# Designing a minibinder for a DUF7448 domain-containing protein

Target, a DUF7448 domain-containing protein: MKIKEVNTNYILFDNGSRITFDHEQDCCETNYADFEQLEDLALEYEFENDLIFEVVPENGFRFGSKGTPMFFIPCYSDQNGYYSSDIDIFYDGRHVFNVDCEERIY

Starting binder: MKARKKERLKSMSPKEKESFVINHALWAILLAESAGEGVIFKNLSSKEIKKVAEDVFQKYFGKPDEAIVRRVVAQIRAQQ

Modelled complex:
Amino acid sequence: MKIKEVNTNYILFDNGSRITFDHEQDCCETNYADFEQLEDLALEYEFENDLIFEVVPENGFRFGSKGTPMFFIPCYSDQNGYYSSDIDIFYDGRHVFNVDCEERIY
Amino acid sequence: MKARKKERLKSMSPKEKESFVINHALWAILLAESAGEGVIFKNLSSKEIKKVAEDVFQKYFGKPDEAIVRRVVAQIRAQQ
Repeated sequence: MKIKEVNTNYILFDNGSRITFDHEQDCCETNYADFEQLEDLALEYEFENDLIFEVVPENGFRFGSKGTPMFFIPCYSDQNGYYSSDIDIFYDGRHVFNVDCEERIY
Repeated sequence: MKARKKERLKSMSPKEKESFVINHALWAILLAESAGEGVIFKNLSSKEIKKVAEDVFQKYFGKPDEAIVRRVVAQIRAQQ
């Protein structure tokens, strides 16, 4: 499968599967996965039809095909220091794991 | 390149640039390997990886930052 579309909300593969995130917001934090890191790379590289995921502690996560190098998705929490900094990662609607974002205190 | 993307690239922190360069350098290496260009990811030297990272950095951000490139090389080699 190949990446078909990348936007702020998801990575879409041409087989219809998606990598997404969710965060139950408390108030004033913005926690997200920066999928747009791969916006220009959405061409010609072929992944296996299933993916492996790896937590990058307090930074985000990696994903890729088994036995191949993995791409990195930074995850950020834009906040004032009082709110949770984690997000949940989903692949094809299945919960993969919870990751802690990098906090960016304003 | 879209105007919005150019603004985003200009506003990137050093850490954001590092992750951007890692992904783009890795993508370039893996595409060359899959295209049969004589590139084997597992066999690349630090010097070869550094050249790719510097070329990517130059393309998007201008003069390569030595500290960022060094960290990019280390991260890519960790996946070999």

None of these binders has been made or tested, so every structure and binding outcome is computed rather than measured.

## The binder's second helix and its surroundings

Problem: If the binder adopts p.Ser19Leu and p.Asn23Leu, are they worth keeping?

Solution: No, predicted binding declines sharply. In the starting design, binder Ser19 hydrogen-bonds to target Gln37 and rests on Phe72, while binder Asn23 meets target Leu38 and hydrogen-bonds to the Phe72 backbone. Leucine side chains cannot form these bonds, which may explain why the mutant has no reliable modelled position. The starting design stays.

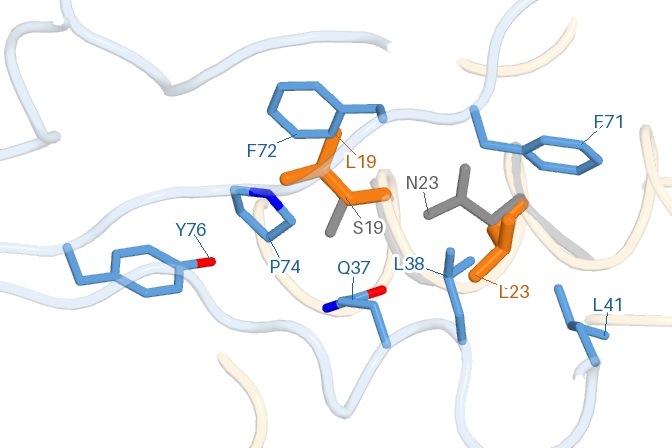
Replacements p.Ser19Leu and p.Asn23Leu are laid onto the earlier pose, with old side chains gray, new ones orange and target residues, including Gln37, Leu38 and Phe72, blue. Each close-up shows one of several predicted models, with close polar atoms joined by dashes; the text counts only contacts that most of the models share.

Problem: Is binding diminished in the mutant with p.Ser19Gln and p.Phe41Glu?

Solution: Yes, it is predicted to be diminished. Binder Phe41, in a loop, lies against target Pro69, a nonpolar partner that probably suits glutamate poorly. Glutamine also lengthens the side chain facing target Gln37. The mutant's placement is uncertain, and neither replacement can be blamed alone.

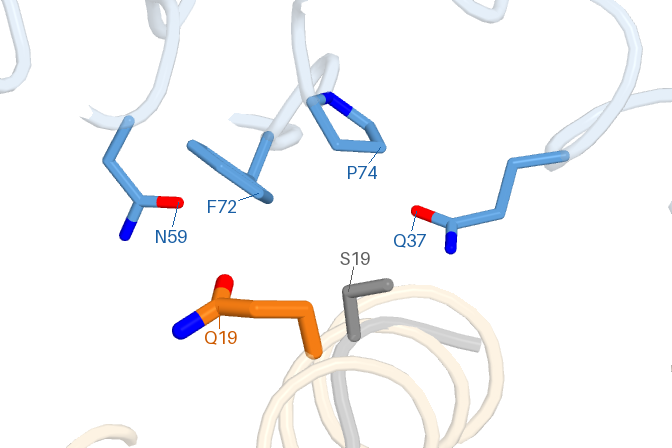
Replacement p.Ser19Gln is shown near target Gln37, Phe72 and Pro74.

Problem: For binding, is p.Ser34Arg an upgrade or a downgrade?

Solution: Neither; it is a predicted sideways move. Binder Ser34 has no steady partner, whereas arginine reaches target Tyr45 and hydrogen-bonds to the Glu46 backbone. Binder Glu16 also gains contact with target Tyr76. These additions bring no clear benefit, and the replacement is set aside.

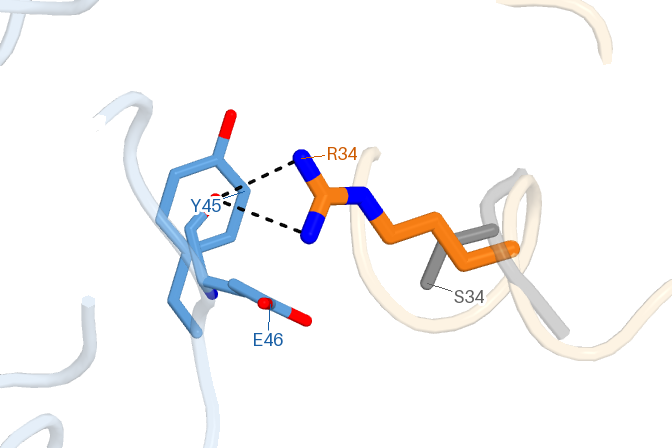
Replacement p.Ser34Arg is shown beside target Tyr45 and Glu46.

Problem: Suppose p.His24Gln and p.Gln79Leu are present. Does the design become a poorer binder?

Solution: Yes, a poorer one is predicted. Binder His24 leans on target Leu41, and binder Gln79, in the fourth helix, touches target Pro69 and hydrogen-bonds to the Met70 backbone. Losing the histidine ring or the amide at position 79 could matter, but the mutant cannot be placed with confidence.

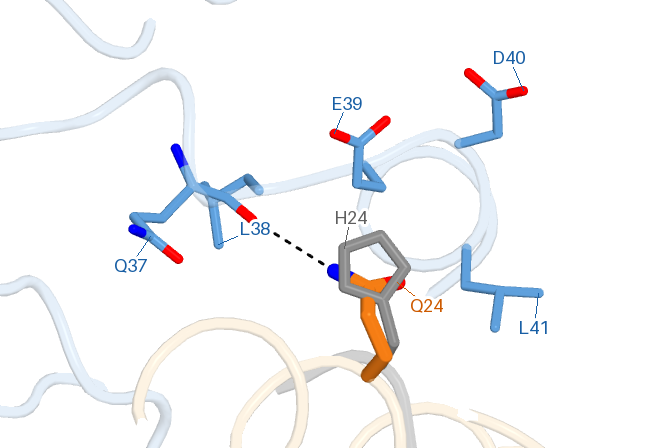
Replacement p.His24Gln is shown near target Asp40 and Leu41.

Problem: Does the mutant with p.Arg8Met and p.Lys15Asn outperform the best design so far?

Solution: No, it is predicted to underperform. Binder Arg8, in the first helix, forms a salt bridge with target Asp34, as binder Lys15 does with target Glu102. Both replacements remove positive charge facing acidic residues, a plausible cause, although the new contacts are uncertain.

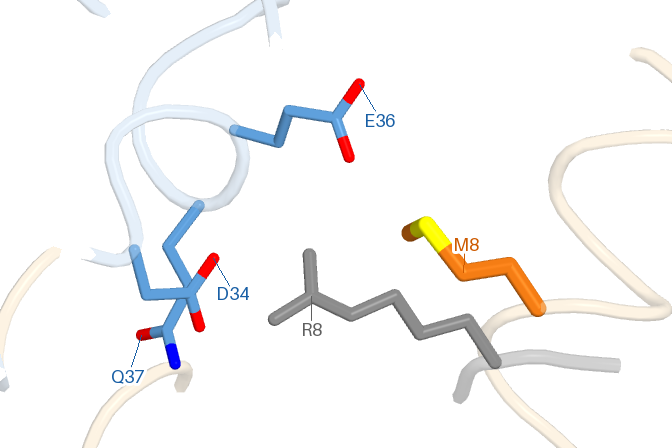
Replacement p.Arg8Met is shown with target Asp34, Glu36 and Gln37.

Problem: If p.Ser19Gln and p.Phe20Gln are adopted, are they worth keeping?

Solution: Not especially; predicted binding barely changes. Binder Gln19 still rests on target Phe72 but loses the hydrogen bond to Gln37. Binder residue 20 keeps its own bond to target Gln37, which runs through the backbone and needs no ring. Tolerance of Gln19 here suggests that p.Phe41Glu is the costlier part of the earlier pair.

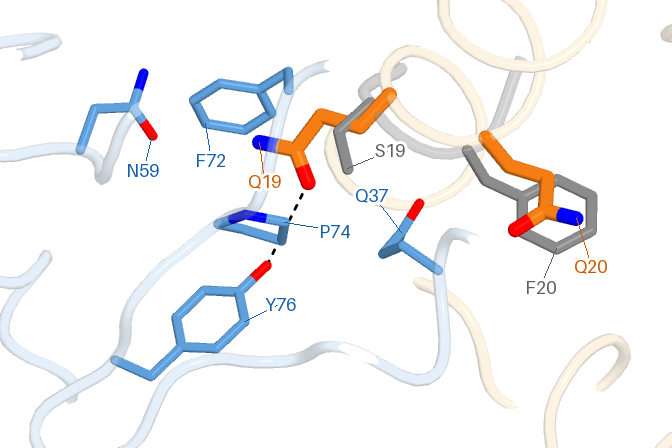
Replacements p.Ser19Gln and p.Phe20Gln are shown near target Gln37, Phe72 and Tyr76.

Problem: Is binding diminished in the p.Asn23Phe mutant?

Solution: Yes, predicted binding is greatly diminished. This lone replacement shows the importance of binder Asn23, whose small amide hydrogen-bonds to the backbone of target Phe72. Phenylalanine cannot supply that bond and may crowd the site. No dependable bound arrangement emerges.

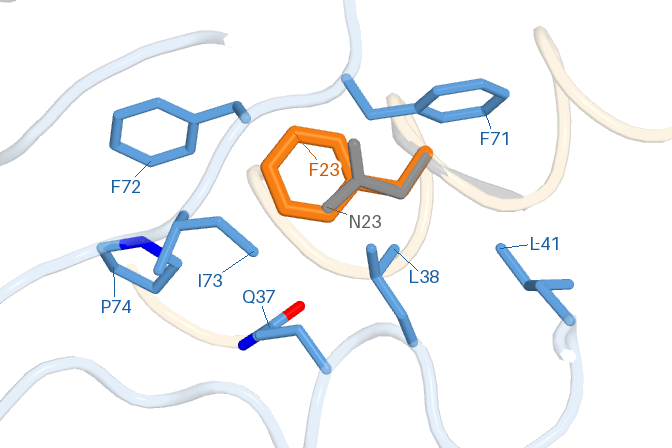
Replacement p.Asn23Phe is laid onto the earlier pose beside target Leu38, Phe71 and Phe72.

## The first helix and other flanking contacts

Problem: Is the mutant with p.Arg4Lys and p.Phe20Ser an upgrade or a downgrade?

Solution: Neither; computed binding is about the same. Binder Lys4 fails to keep arginine's salt bridge with target Glu36. Binder Ser20 retains the backbone hydrogen bond to target Gln37, while binder Ser19 loses its bond to that residue. The lost contacts seem dispensable here, and the starting design remains the best design so far.

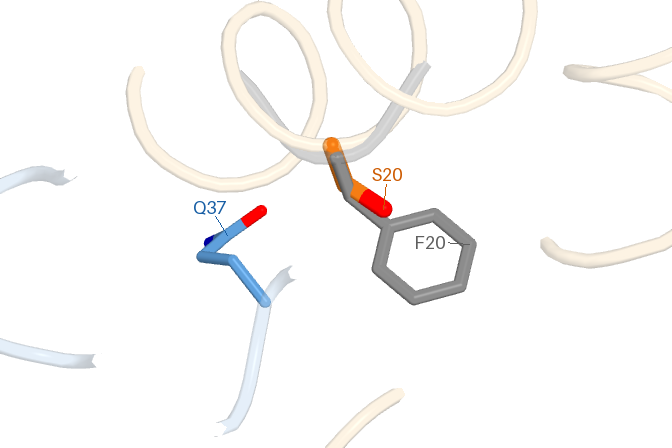
Replacement p.Phe20Ser is shown beside target Gln37.

Problem: Suppose p.Lys2Ser and p.Lys5Leu are present. Does the design become a poorer binder?

Solution: No, a far better one is predicted. Binder Lys2 has no steady partner, but Ser2 hydrogen-bonds to target Glu39 through both backbone and side chain. Binder Leu5 trades lysine's salt bridge with target Asp40 for packing against Glu39. Binder Met1 and Arg4 also settle against target Asp40 and Glu36, respectively, though binder Phe20 loses its backbone bond.

A close fit around target Glu39 may be worth more than the lost charge, but neither replacement can take sole credit. Both are carried forward.

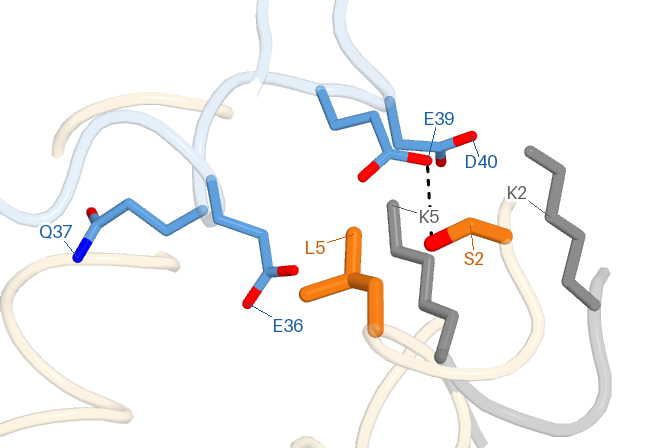
Replacements p.Lys2Ser and p.Lys5Leu are shown with target Glu36, Glu39 and Asp40.

Problem: Does the mutant with p.Lys15His and p.Glu16Tyr outperform the best design so far?

Solution: No, it is predicted to fall far short. Binder Lys15 and Glu16 form salt bridges with target Glu102 and Arg104, respectively. Histidine only grazes target Asn59 and Glu102, while tyrosine lies against target Gln37 and Tyr76. The charge pairs apparently outweigh both this new packing and the relief of removing binder Glu16 from beside the target's negative Asp34.

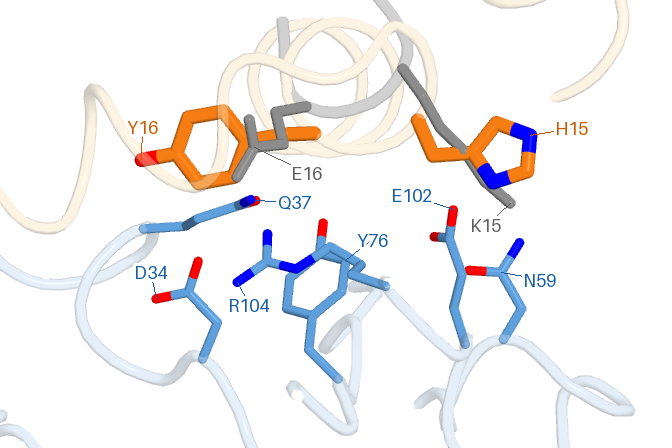
Replacements p.Lys15His and p.Glu16Tyr are shown near target Tyr76, Glu102 and Arg104.

Problem: If p.Ser19Gln and p.Trp27Ile are adopted, are they worth keeping?

Solution: No, predicted binding declines. Binder Trp27 covers a largely hydrophobic patch. Isoleucine keeps contact with target Leu41, Tyr45 and Phe71 but loses Ile3, Ala42 and Phe47, including a hydrogen bond to the Ala42 backbone. Binder Gln19 again lacks the bond to target Gln37. Its earlier tolerance hints that isoleucine fits poorly, though the pair leaves this unproven.

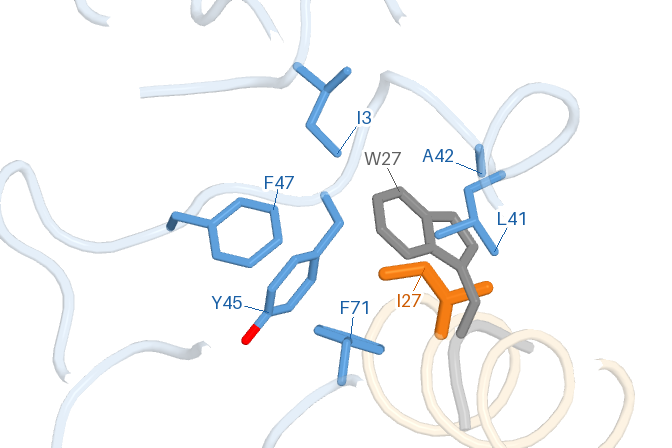
Replacement p.Trp27Ile is shown among target Leu41, Ala42, Tyr45 and Phe71.

Problem: Is binding diminished in the p.Gln79Ser mutant?

Solution: Yes, modelled binding is diminished. Binder Gln79 lies along target Pro69 and Met70 and hydrogen-bonds to the Met70 backbone. Serine is polar too, but seems too short, only brushing Pro69. Contacts also lapse elsewhere, including that of binder Leu30 with target Phe71.

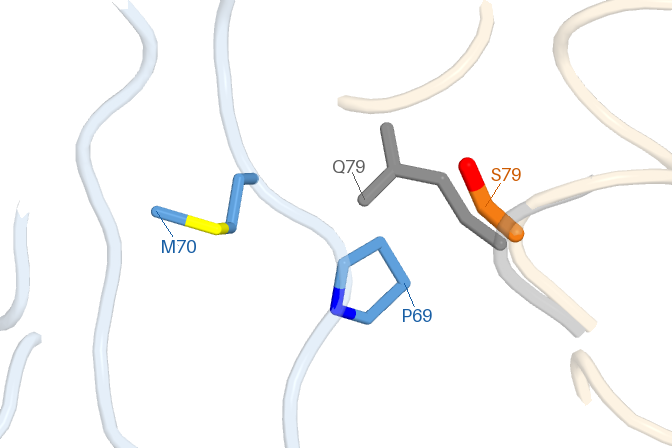
Replacement p.Gln79Ser is shown beside target Pro69 and Met70.

Problem: Is the mutant with p.Arg8Glu and p.Phe20Ile an upgrade or a downgrade?

Solution: It is a large predicted downgrade. Binder Arg8 forms salt bridges with target Asp34 and Glu36, whereas glutamate puts a like charge beside Glu36. Binder Ile20 still touches target Gln37 and regains the backbone bond, but binder Leu5 leaves target Glu39. Since position 20 tolerates other replacements, charge reversal is the likelier cause.

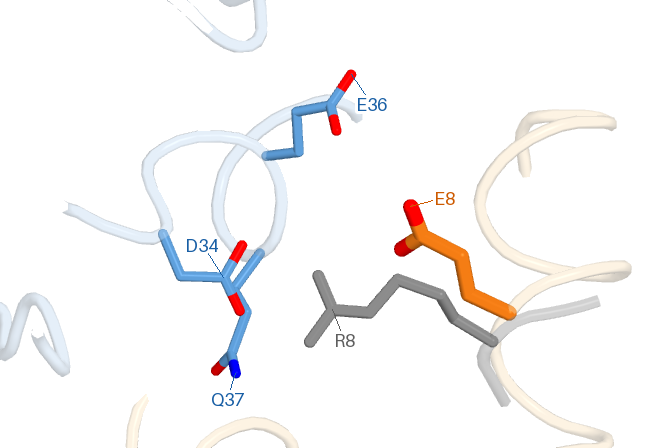
Replacement p.Arg8Glu is shown facing target Asp34 and Glu36.

## The surface around target Phe72 and Tyr45

Problem: Suppose p.Ile22Leu and p.Ser34Arg are present. Does the design become a poorer binder?

Solution: No, a better one is expected. Neither original residue has a steady partner. Binder Leu22 now meets target Phe72, and binder Arg34 hydrogen-bonds to the backbone of target Glu46. Arg34 alone makes little difference in the starting design, so leucine's reach toward the aromatic ring may matter, either by itself or in combination. Both replacements are carried forward.

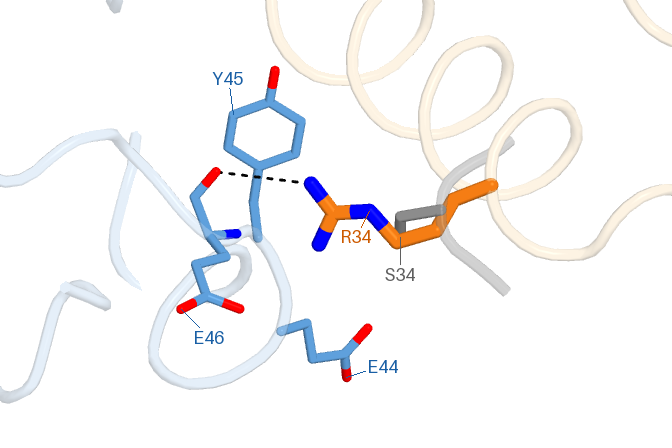
Replacement p.Ser34Arg is shown with target Glu44, Tyr45 and Glu46.

Problem: Does the mutant with p.Arg4Pro and p.Asn23Trp outperform the best design so far?

Solution: No, its predicted binding is far weaker. Proline removes the charge that pairs binder Arg4 with target Glu36 and may disturb the first helix. Tryptophan adds bulk where binder Asn23 fits against target Leu38 and Phe71 and bonds to the Phe72 backbone. The mutant has no trustworthy placement, like the others that replace Asn23.

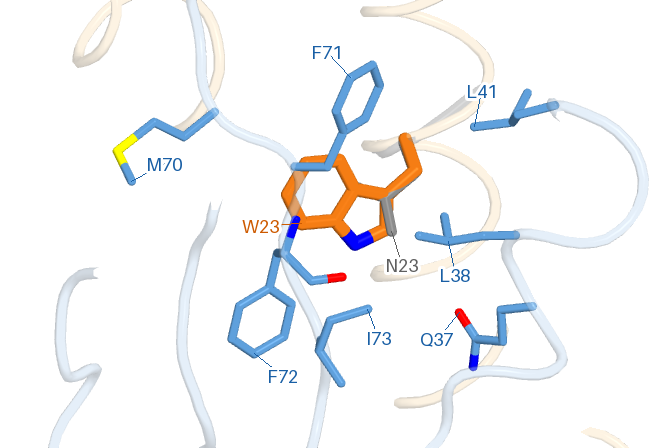
Replacement p.Asn23Trp is laid onto the earlier pose near target Leu38, Phe71 and Phe72.

Problem: If p.Trp27Asn and p.Gln79Leu are adopted, are they worth keeping?

Solution: No, computed binding drops steeply. Small, polar asparagine probably cannot match the packing of binder Trp27 against target Leu41, Tyr45 and Phe71. Binder Leu79 lacks the amide that bonds to the backbone of target Met70. Either loss could contribute, and the bound arrangement is unresolved.

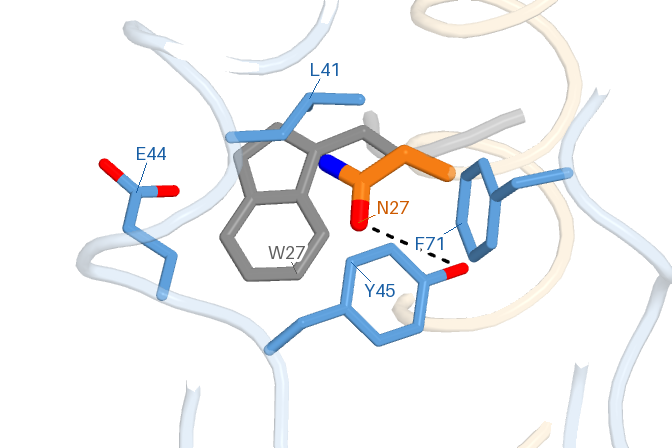
Replacement p.Trp27Asn is shown among target Leu41, Glu44, Tyr45 and Phe71.

Problem: Is binding diminished in the p.Leu30Tyr mutant?

Solution: Yes, it is predicted to weaken. Binder Leu30 touches target Tyr45 and Pro69. Tyrosine keeps Tyr45, leaves Pro69 and hydrogen-bonds to the backbone of target Glu46, while binder Arg34 loses its bond there. The larger residue thus appears to sacrifice packing merely to take over a neighbour's bond.

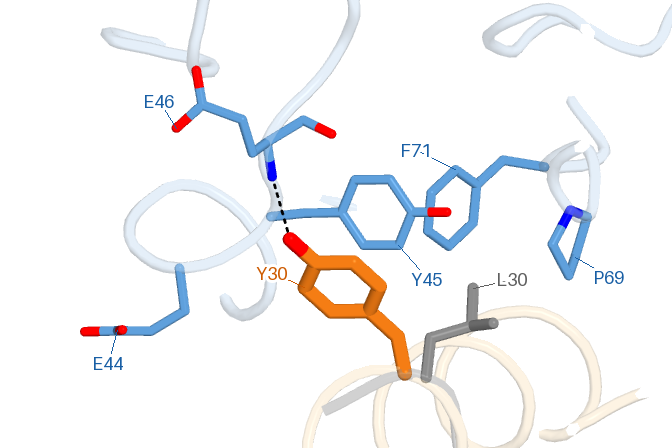
Replacement p.Leu30Tyr is shown near target Tyr45, Glu46 and Pro69.

Problem: For binding, is p.Trp27Leu an upgrade or a downgrade?

Solution: It is a predicted upgrade, and it is kept. Binder Leu27 holds on to target Leu41 and Tyr45, gives up Glu44 and Phe71, and adds Asp40. Binder His24 now rests against and hydrogen-bonds to target Asp40, and binder Asn23 gains a bond to target Gln37.

A smaller hydrophobic residue may let the helix seat more snugly. Shape probably matters too, since isoleucine, which branches nearer the backbone, brings no predicted gain when paired with p.Ser19Gln.

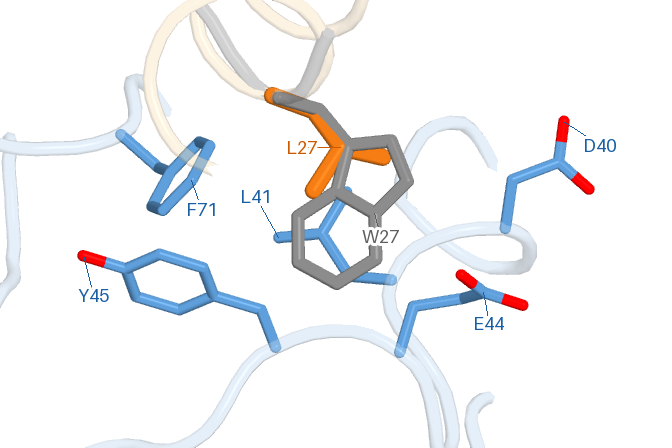
Replacement p.Trp27Leu is shown with target Asp40, Leu41 and Tyr45.

## The whole interface

The best design overall carries p.Lys2Ser, p.Lys5Leu, p.Ile22Leu, p.Trp27Leu and p.Ser34Arg. Its interface is modelled with confidence, and it is predicted to bind far better than the start.

Final binder: MSARLKERLKSMSPKEKESFVLNHALLAILLAERAGEGVIFKNLSSKEIKKVAEDVFQKYFGKPDEAIVRRVVAQIRAQQ

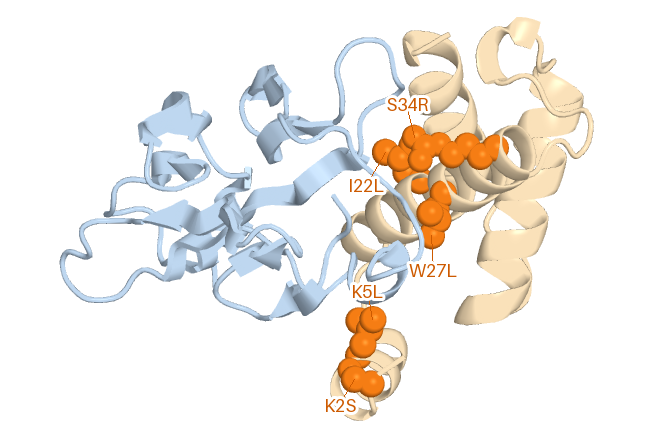
The final complex is shown with the target pale blue, the binder pale orange and the side chains that differ from the start as orange spheres.

At the centre, the predictions favor binder Asn23 bonded to the backbone of target Phe72, with leucines at binder positions 22, 27 and 30 covering target Phe72, Leu41 and Tyr45. Beside target Pro69 and Met70, they favor the long polar side chain of binder Gln79 and probably a nonpolar residue at position 41.

Toward the edges, they favor binder Ser2 and Leu5 together at target Glu39. They also favor matched charges: binder Arg8 with target Asp34 and Glu36, and binder Lys15 and Glu16 with target Glu102 and Arg104. Binder position 20 appears permissive, and Arg34 is accommodated without a clear benefit of its own.

The binder changes they disfavor are hydrophobic or bulky residues at 23, serine at 79 and tyrosine at 30. Judging from paired replacements, they also argue against negative charge at 8, isoleucine or asparagine at 27, and giving up the charges at 15 and 16.